Substitutions in a minibinder against a head-tail adaptor protein

A phenylalanine on a strand of the head-tail adaptor protein offers its ring to the first helix of a 63-residue minibinder. The binder's second helix lies against a long target loop, and its two strands make backbone hydrogen bonds with the target. All structures and binding effects described here are computed predictions, and none is a measurement.

Target sequence: MYKLNRRITINRYTTSLNEFGGLVSVLTGSWSKWADAEQRDGSTAKSYDQNQWTYDQNFVLRYERERPTRSNDVIEYESQFYKINSIQIRTEGAKSFEYIKATKLDESINSDAPMDTGNIKVYNYIAEGGEYQFTYNGLVGKNVFGAFKDGIQYLVITSGSPVGKDVLYNSATGEFTWGAYFEQNEVATILYY

Starting binder sequence: SERAFQRAARILASVDKLLLKQGASHEETIRIIRYLLRYFRKQGVAVDARLDGNQLFIKPRKQ

Computed backbone of the complex, before any changes:
């Protein structure tokens, strides 16, 4: 009945909240398995206890008690990524199988295609250590969308004295004054437009 | 390197939320994130990012 002749990859993520309350999931595990895969065009299918009116793919794979598939795993198959809507374990004789209904994730954001002129530009400053100020003339008259120290967001202020995770931006000069000085090799990243 | 990846991941996560607060559309959000991914790649930091609703999935891009 099941050929299990398609190769899939199970990607496992750890999810956290960023400082703004958004969900961020970072890959913490990845392994491949053999499966049956049956594509569907997002047609409505009968759901038992969940309102899963659309799904794009069925997968059937062996149930492995040591490392079962979890509902928050993401399946990679034929360069597409699928979030798991449901997992049903069915025992068929001496073997157990995972029946997975999955929905295609939005397309990969990664693209090698030429990008339209972006509204956002990037400046990186690599710190020498001990400074709390730098200037970039290319920012004169520009709007700062975001400022980061080693990827940690700082609040951009345009007046007053920066403290803690504040950075004062002077748009007339392109000068940034940070509430704490830099350690060596920290990278400030400025997103501007 | 691990530091560079973590830096990129934190920036991407913050930008997604910042765009939401500024009322950016889904298309505008994807466009800006795609630009940043290309920028990081030019800096030697290959990141694979996927957006599903409000959740951003980030992993190192394998060769």
């Amino acid at each position: 009945m099941y050929k299990l002749n398609r190769r899939i990859t199970i990607n496992r993520y750890t999810t956290s909240l960023n400082e703004f309350g958004g969900l961020v999931s970072v890959l913490t595990g990845s392994w491949s398995k053999w499966a049956d895969a049956e594509q569907r065009d997002g047609s409505t299918a009968k759901s038992y206890d969940q309102n899963q009116w659309t799904y794009d793919q069925n997968f059937v794979l062996r149930y492995e008690r040591e490392r079962p598939t979890r509902s928050n795993d993401v399946i990679e198959y034929e360069s597409q990524f699928y979030k798991i809507n449901s997992i049903q374990i069915r025992t068929e004789g001496a073997k157990s199988f995972e029946y997975i209904k999955a929905t295609k994730l939005d397309e990969s954001i990664n693209s090698d295609a030429p990008m339209d002129t972006g509204n956002i530009k990037v400046y990186n400053y690599i710190a020498e250590g001990g400074e709390y100020q730098f200037t970039y003339n290319g920012l004169v008259g520009k709007n700062v969308f975001g400022a980061f120290k080693d990827g940690i967001q700082y609040l951009v202020i345009t007046s007053g004295s920066p403290v803690g995770k504040d950075v004062l931006y002077n748009s007339a000069t392109g000068e940034f004054t940070w509430g704490a000085y830099f350690e060596q090799n920290e990278v400030a990243t400025i997103l501007y437009y | 390197s691990e530091r560079a990846f973590q830096r990129a991941a934190r920036i991407l996560a913050s930008v997604d939320k910042l765009l939401l607060k500024q009322g950016a559309s889904h298309e505008e959000t994807i466009r800006i994130i795609r630009y940043l991914l290309r920028y990081f790649r030019k800096q030697g930091v290959a990141v694979d990012a996927r957006l599903d609703g409000n959740q951003l999935f980030i992993k190192p891009r394998k060769q």

Each step alters the binder, starting from the best design so far, and is judged against that design.

Step 1 combines Arg10Thr in helix 1 with Ala49Ile in strand 1. Arg10 touches target Gly151 and hydrogen-bonds to the backbone of target Asp150, while Ala49 pairs its backbone with target Ile109. Predicted affinity falls. Ile49 adds contacts with target Ile109 and Asn110, but Thr10 loses the bond to Asp150. That loss or the extra bulk at position 49 could be responsible.

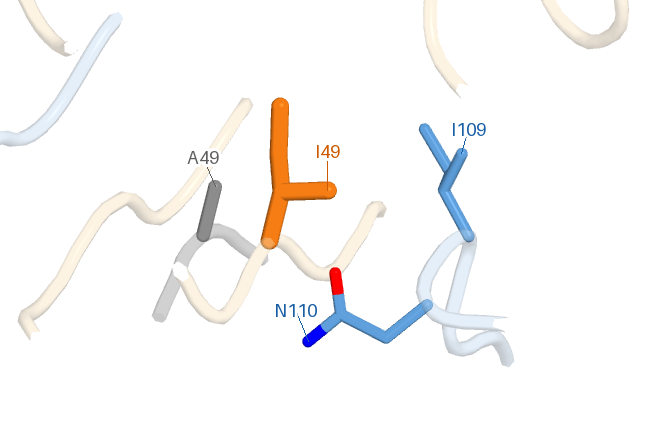
Ala49Ile beside target Ile109 and Asn110, with the old side chain gray, the new one orange and target residues blue. The close-ups each come from a single predicted structure, whose polar contacts are dashed; the description keeps to bonds found in a majority of the models.

Step 2 makes Arg7His in helix 1 and Tyr39Leu in helix 2. Arg7 forms a salt bridge with target Asp150, and Tyr39 rests on target Val122 while hydrogen-bonding to Asn124. The modelled interaction gets far weaker. The variant cannot be placed reliably, but the shorter histidine and nonpolar leucine probably fail to reproduce those polar links.

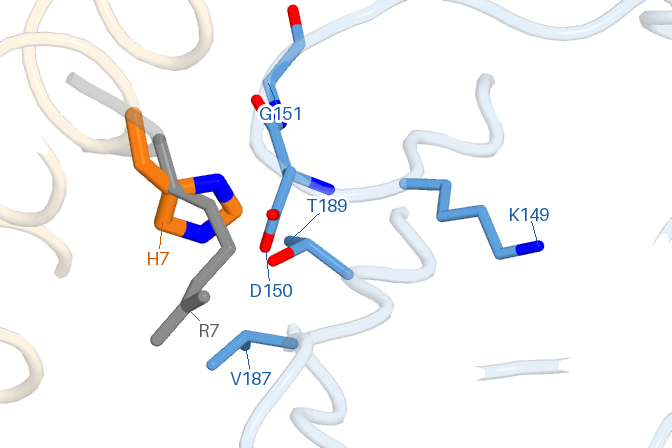
Arg7His near target Asp150 and Val187.

Step 3 pairs Asp48Thr in strand 1 with Asn54Phe in the loop between the strands. Asp48 hydrogen-bonds to target Asn110, and Asn54 grazes target Leu23. The pair is predicted to be harmless, but brings no gain and is dropped. Thr48 trades the hydrogen bond for packing on Asn110, and Phe54 apparently finds little surface to cover.

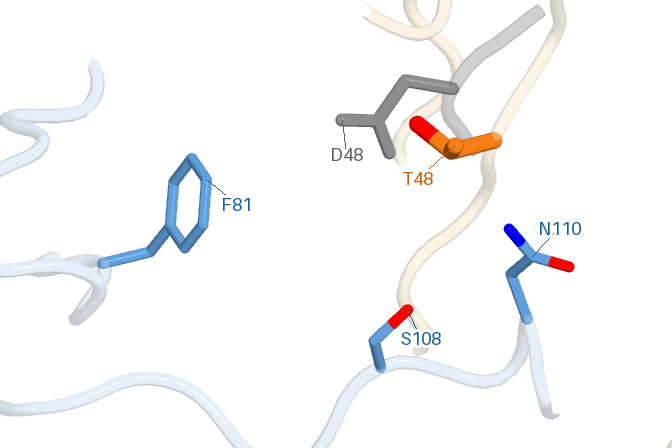
Asp48Thr near target Phe81, Ser108 and Asn110.

Step 4 puts Arg10Tyr and Leu18His into helix 1. Arg10 bonds to the backbone of target Asp150, and Leu18 lies against target Phe145 and Gln153. By the model, this variant is much less likely to bind. Its placement is uncertain, though removing a positive charge near aspartate and adding polarity beside phenylalanine could both be costly.

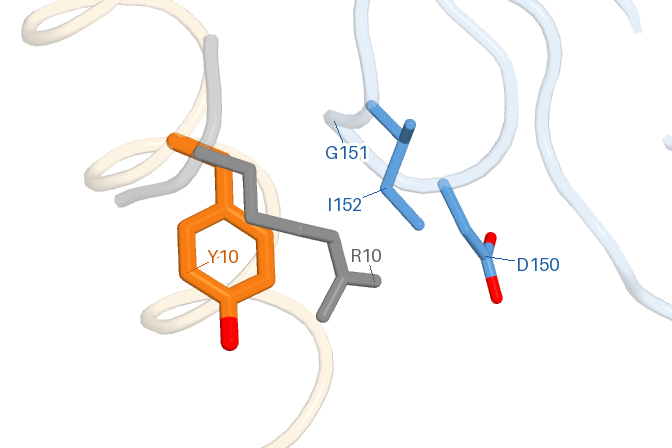
Arg10Tyr beside target Asp150, Gly151 and Ile152.

Step 5 is Leu36Arg alone, at a helix 2 position that lightly brushes target Val122 and Leu191. The substitution is predicted to be harmful. No dependable binding geometry emerges, and a likely reason is that a long, charged side chain fits poorly among these hydrophobic residues.

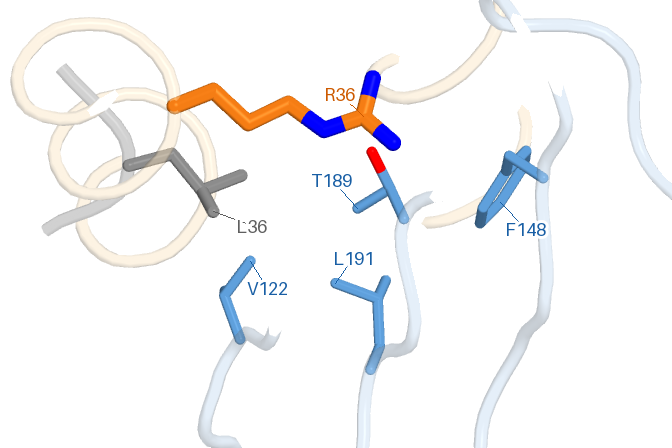
Leu36Arg near target Val122, Phe148 and Leu191.

Step 6 brings Arg31Phe in helix 2 and Asp48Tyr in strand 1. Arg31 leans on target Met115, and Asp48 bonds to target Asn110. The modelled interaction gets weaker. The rings find other target partners, Asp116 for Phe31 and Phe81 for Tyr48, which seemingly do not make up for the original contacts.

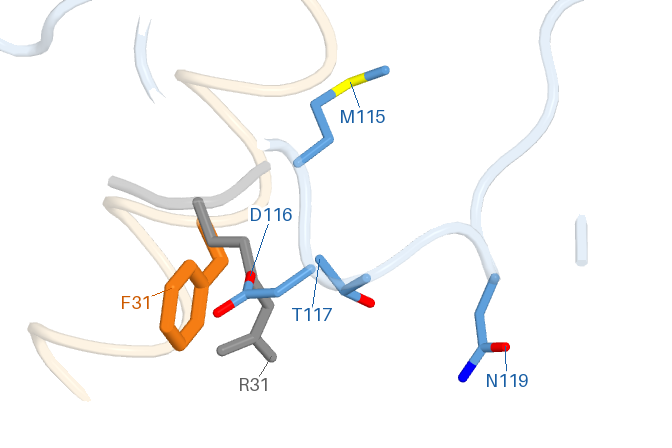
Arg31Phe beside target Met115 and Asp116.

Step 7 makes Phe5Arg and Ile11Trp in helix 1. Phe5 covers target Val26, and Ile11 nestles among target Phe148, Gly151 and Thr189. Predicted affinity falls sharply, and the binder's position becomes unclear. Tryptophan may be too large for this niche, and arginine is a poor partner for valine.

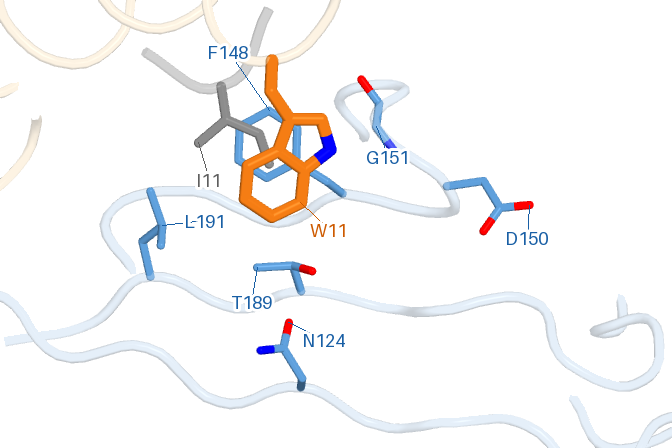
Ile11Trp among target Phe148, Gly151 and Thr189.

Step 8 combines Gln22Phe in helix 1 with Ile32Gln in helix 2. Gln22 touches target Phe145, and Ile32 touches target Ile120. The pair is predicted to be very harmful. With no trustworthy model of the complex, the lost hydrophobic pairing at position 32 and crowding at position 22 are both only possible explanations.

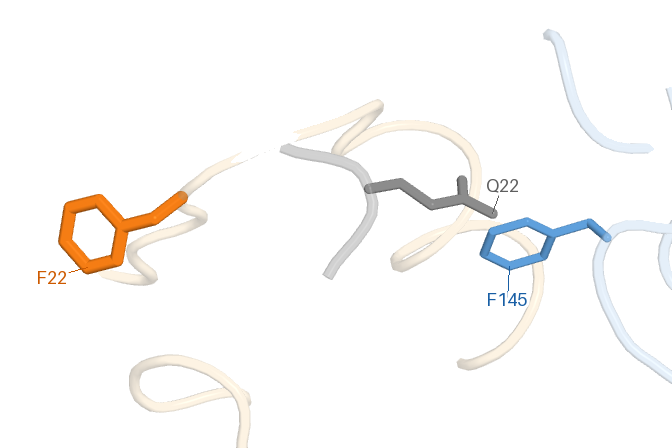
Gln22Phe near target Phe145, with the variant laid onto the earlier design's pose.

Step 9 introduces Arg3Tyr in helix 1 and Leu37His in helix 2. Arg3 makes a salt bridge with target Asp150, and Leu37 sits against target Ile109. Predicted affinity falls. Neither new residue holds a lasting contact, the binder shifts, and its salt bridges to target Asp112 and Lys83 disappear. One or both original residues probably help hold it in place.

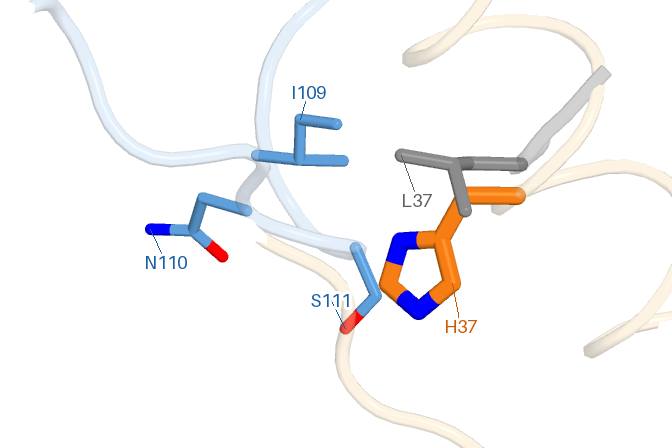
Leu37His near target Ile109, Asn110 and Ser111.

Step 10 makes Leu20Asn in helix 1 and Tyr35Phe in helix 2. Leu20 has no consistent target contact, while Tyr35 rests on target Val122. The modelled interaction gets stronger, and this variant replaces the start as the best design so far. Phe35 reaches target Ile120 as well as Val122, and Asn20 skims target Asn18, Phe20 and Gly22. Shedding the hydroxyl may let the ring settle on its hydrophobic patch, although either substitution could supply the gain.

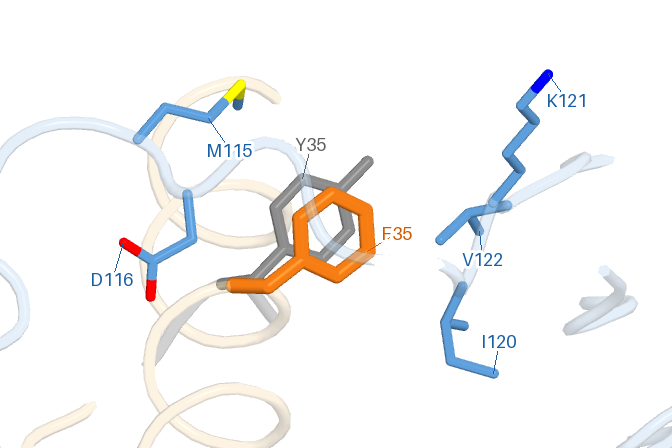
Tyr35Phe beside target Met115, Ile120 and Val122.

Step 11 places Leu36Phe and Arg41Ser in helix 2. Leu36 now lies on target Leu191, and Arg41 forms a salt bridge with target Asp112. Predicted affinity is about unchanged, and neither is kept. Phe36 adds target Val122 to its contacts, but the salt bridge and some packing elsewhere vanish, so gains and losses may cancel.

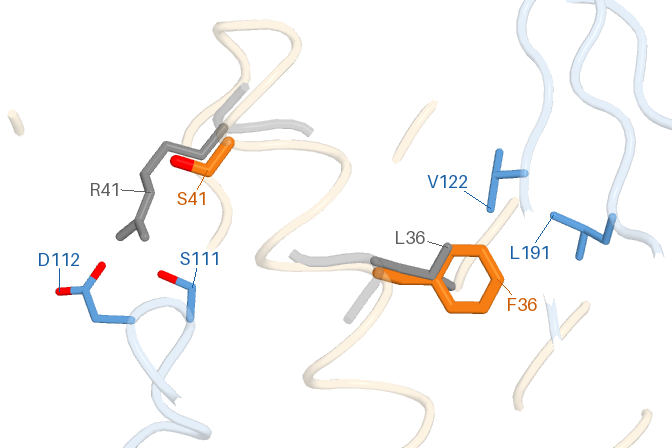
Leu36Phe and Arg41Ser with target Asp112, Val122 and Leu191.

Step 12 is Ser14Gly alone, where the helix 1 serine presses against target Phe148 and Gln153. Predicted affinity rises, and the glycine is carried forward. It makes little contact itself, but binder Val15 now reaches Phe148, and binder Leu18 regains a contact with Gln153 lost in step 10. Glycine usually destabilizes a helix, yet here removing the side chain seems to let its neighbours fit more closely.

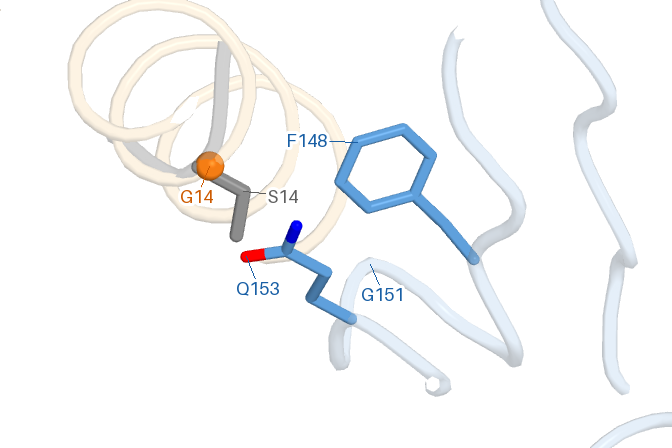
Ser14Gly facing target Phe148, Gly151 and Gln153.

Step 13 pairs Asp16Tyr in helix 1 with Lys59Tyr in strand 2. Asp16 touches target Val24, and Lys59 lies across target Leu27 and Phe81. By the model, the variant is more likely to bind, so both tyrosines stay. Tyr16 covers target Gly22 as well as Val24, and Tyr59 keeps the lysine's partners. Rings plausibly suit these nonpolar surfaces better than charges do, though their separate contributions are unknown.

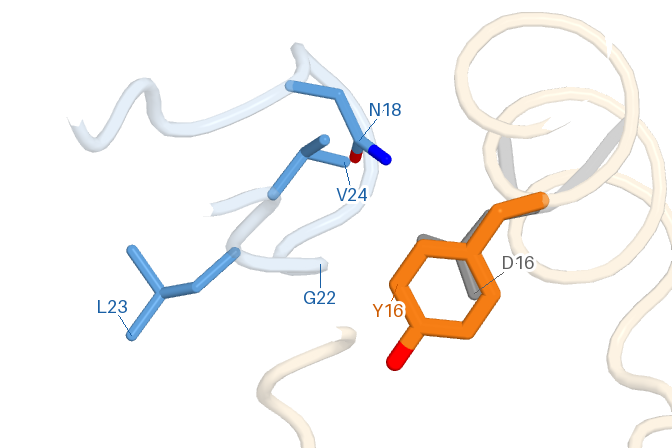
Asp16Tyr beside target Gly22 and Val24.

Step 14 makes Asp48Thr and Ala49Leu in strand 1. In the best design so far, these positions only graze target Ser111 and Ile109, respectively. Predicted affinity falls steeply. Leu49 gains packing and a backbone bond with Ile109, but helix 1 loses contacts with target Asn18, Phe20 and Gly22. Since Asp48Thr is tolerated in step 3 and isoleucine at position 49 also accompanies a decline, bulk there is the likelier cause.

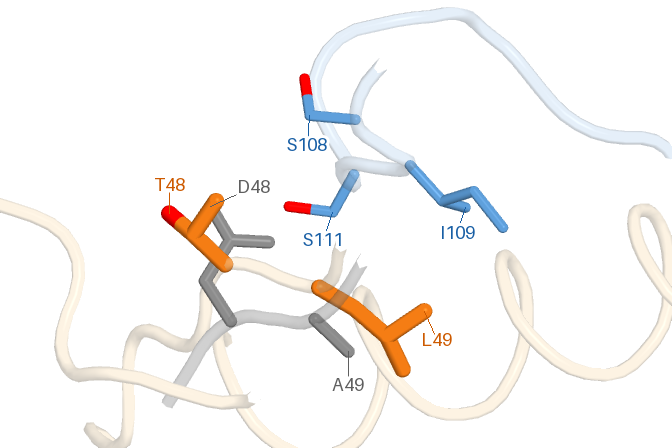
Ala49Leu and Asp48Thr near target Ser108, Ile109 and Ser111.

Step 15 reverses a helix 1 charge with Lys17Glu, where lysine lies against target Asn18 and Phe20. The modelled interaction stays about as strong, and lysine is retained. Glutamate keeps both partners, suggesting that this packing depends little on charge. Elsewhere, the binder gains contacts with target Asn185 and loses some with Asp150.

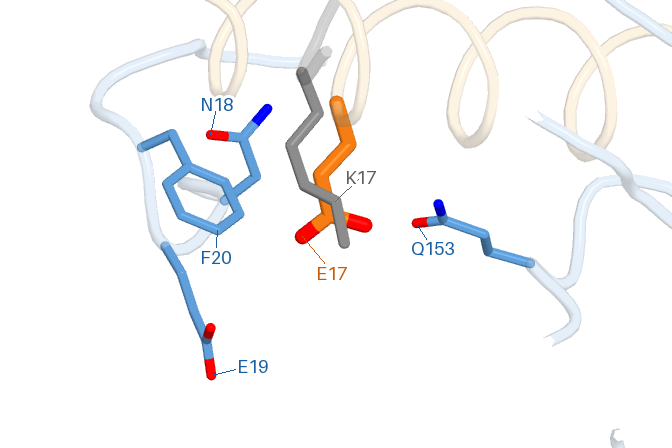
Lys17Glu near target Asn18, Phe20 and Gln153.

Step 16 puts Gly14Thr and Val15Phe into helix 1. Gly14 scarcely meets target Phe148 and Gln153, while Val15 sits on target Phe145 and Phe148. The pair is predicted to be harmful. Both new residues add contacts, with Phe15 reaching target Leu191, but binder Leu18 and Leu19 come off Phe145. The added bulk may prop the helix away from the target.

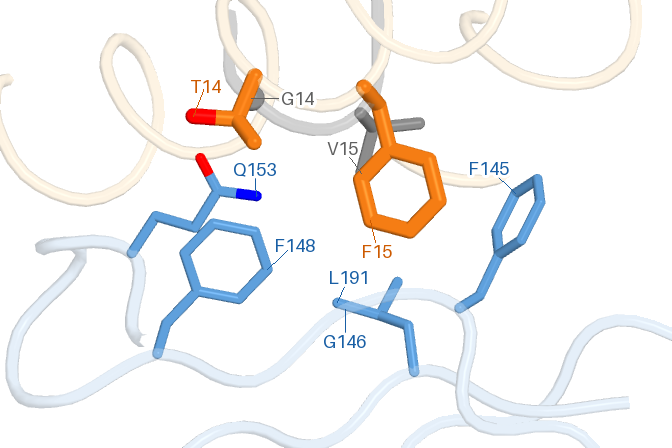
Val15Phe and Gly14Thr with target Phe145, Phe148, Gln153 and Leu191.

Step 17 combines Leu18Ile in helix 1 with His26Arg in helix 2. Leu18 contacts target Phe145 and Gln153, and His26 just brushes target Ser108. Predicted affinity rises, and both are kept. Ile18 holds the same partners, Arg26 forms a salt bridge with target Asp106, and binder Arg34 gains bonds to the backbone of target Ser108 and Ile109. A firmer hold on this loop is a plausible reason, though neither substitution is tested alone.

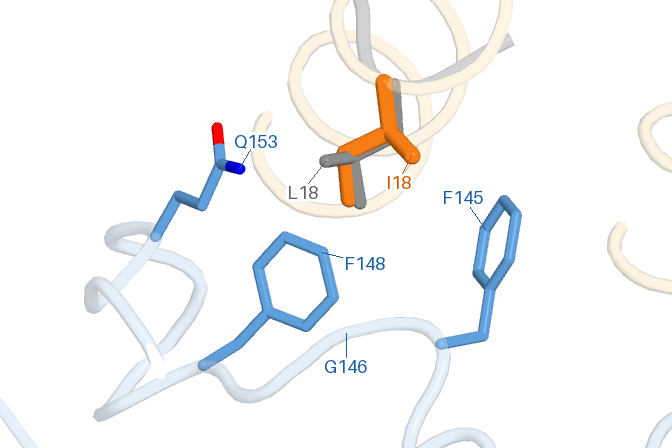
Leu18Ile beside target Phe145 and Gln153.

The best design overall comes from step 17 and carries Ser14Gly, Asp16Tyr, Leu18Ile, Leu20Asn, His26Arg, Tyr35Phe and Lys59Tyr. By the score, it is far superior to the start, and its interface is predicted with confidence.

Final binder sequence: SERAFQRAARILAGVYKILNKQGASREETIRIIRFLLRYFRKQGVAVDARLDGNQLFIYPRKQ

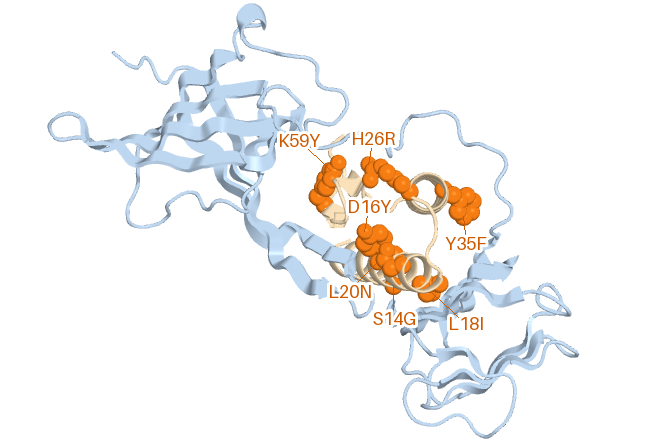
The final complex, with the target pale blue, the binder pale orange and side chains that differ from the start as orange spheres.

Against target Phe145 and Phe148, the predictions favor a close-fitting helix with aliphatic residues at binder positions 11, 15, 18 and 19 and glycine at 14. They favor aromatic rings on other nonpolar patches: binder Tyr16 on target Val24, Phe35 on target Ile120 and Val122, and Tyr59 on target Leu27 and Phe81. Arginines suit the acidic loops, with binder positions 3, 7 and 10 facing target Asp150, 26 facing Asp106 and 41 facing Asp112. The favored design also keeps binder Phe5 on target Val26, Tyr39 bonded to target Asn124, and the strand 2 backbone paired with target Leu23, Ser25 and Leu27.

The predictions disfavor arginine at binder position 36. Less certainly, because the evidence comes from paired substitutions, they argue against extra bulk at 11, 14, 15 and 49, polar replacements at 18, 32 and 37, and removing the arginines around target Asp150.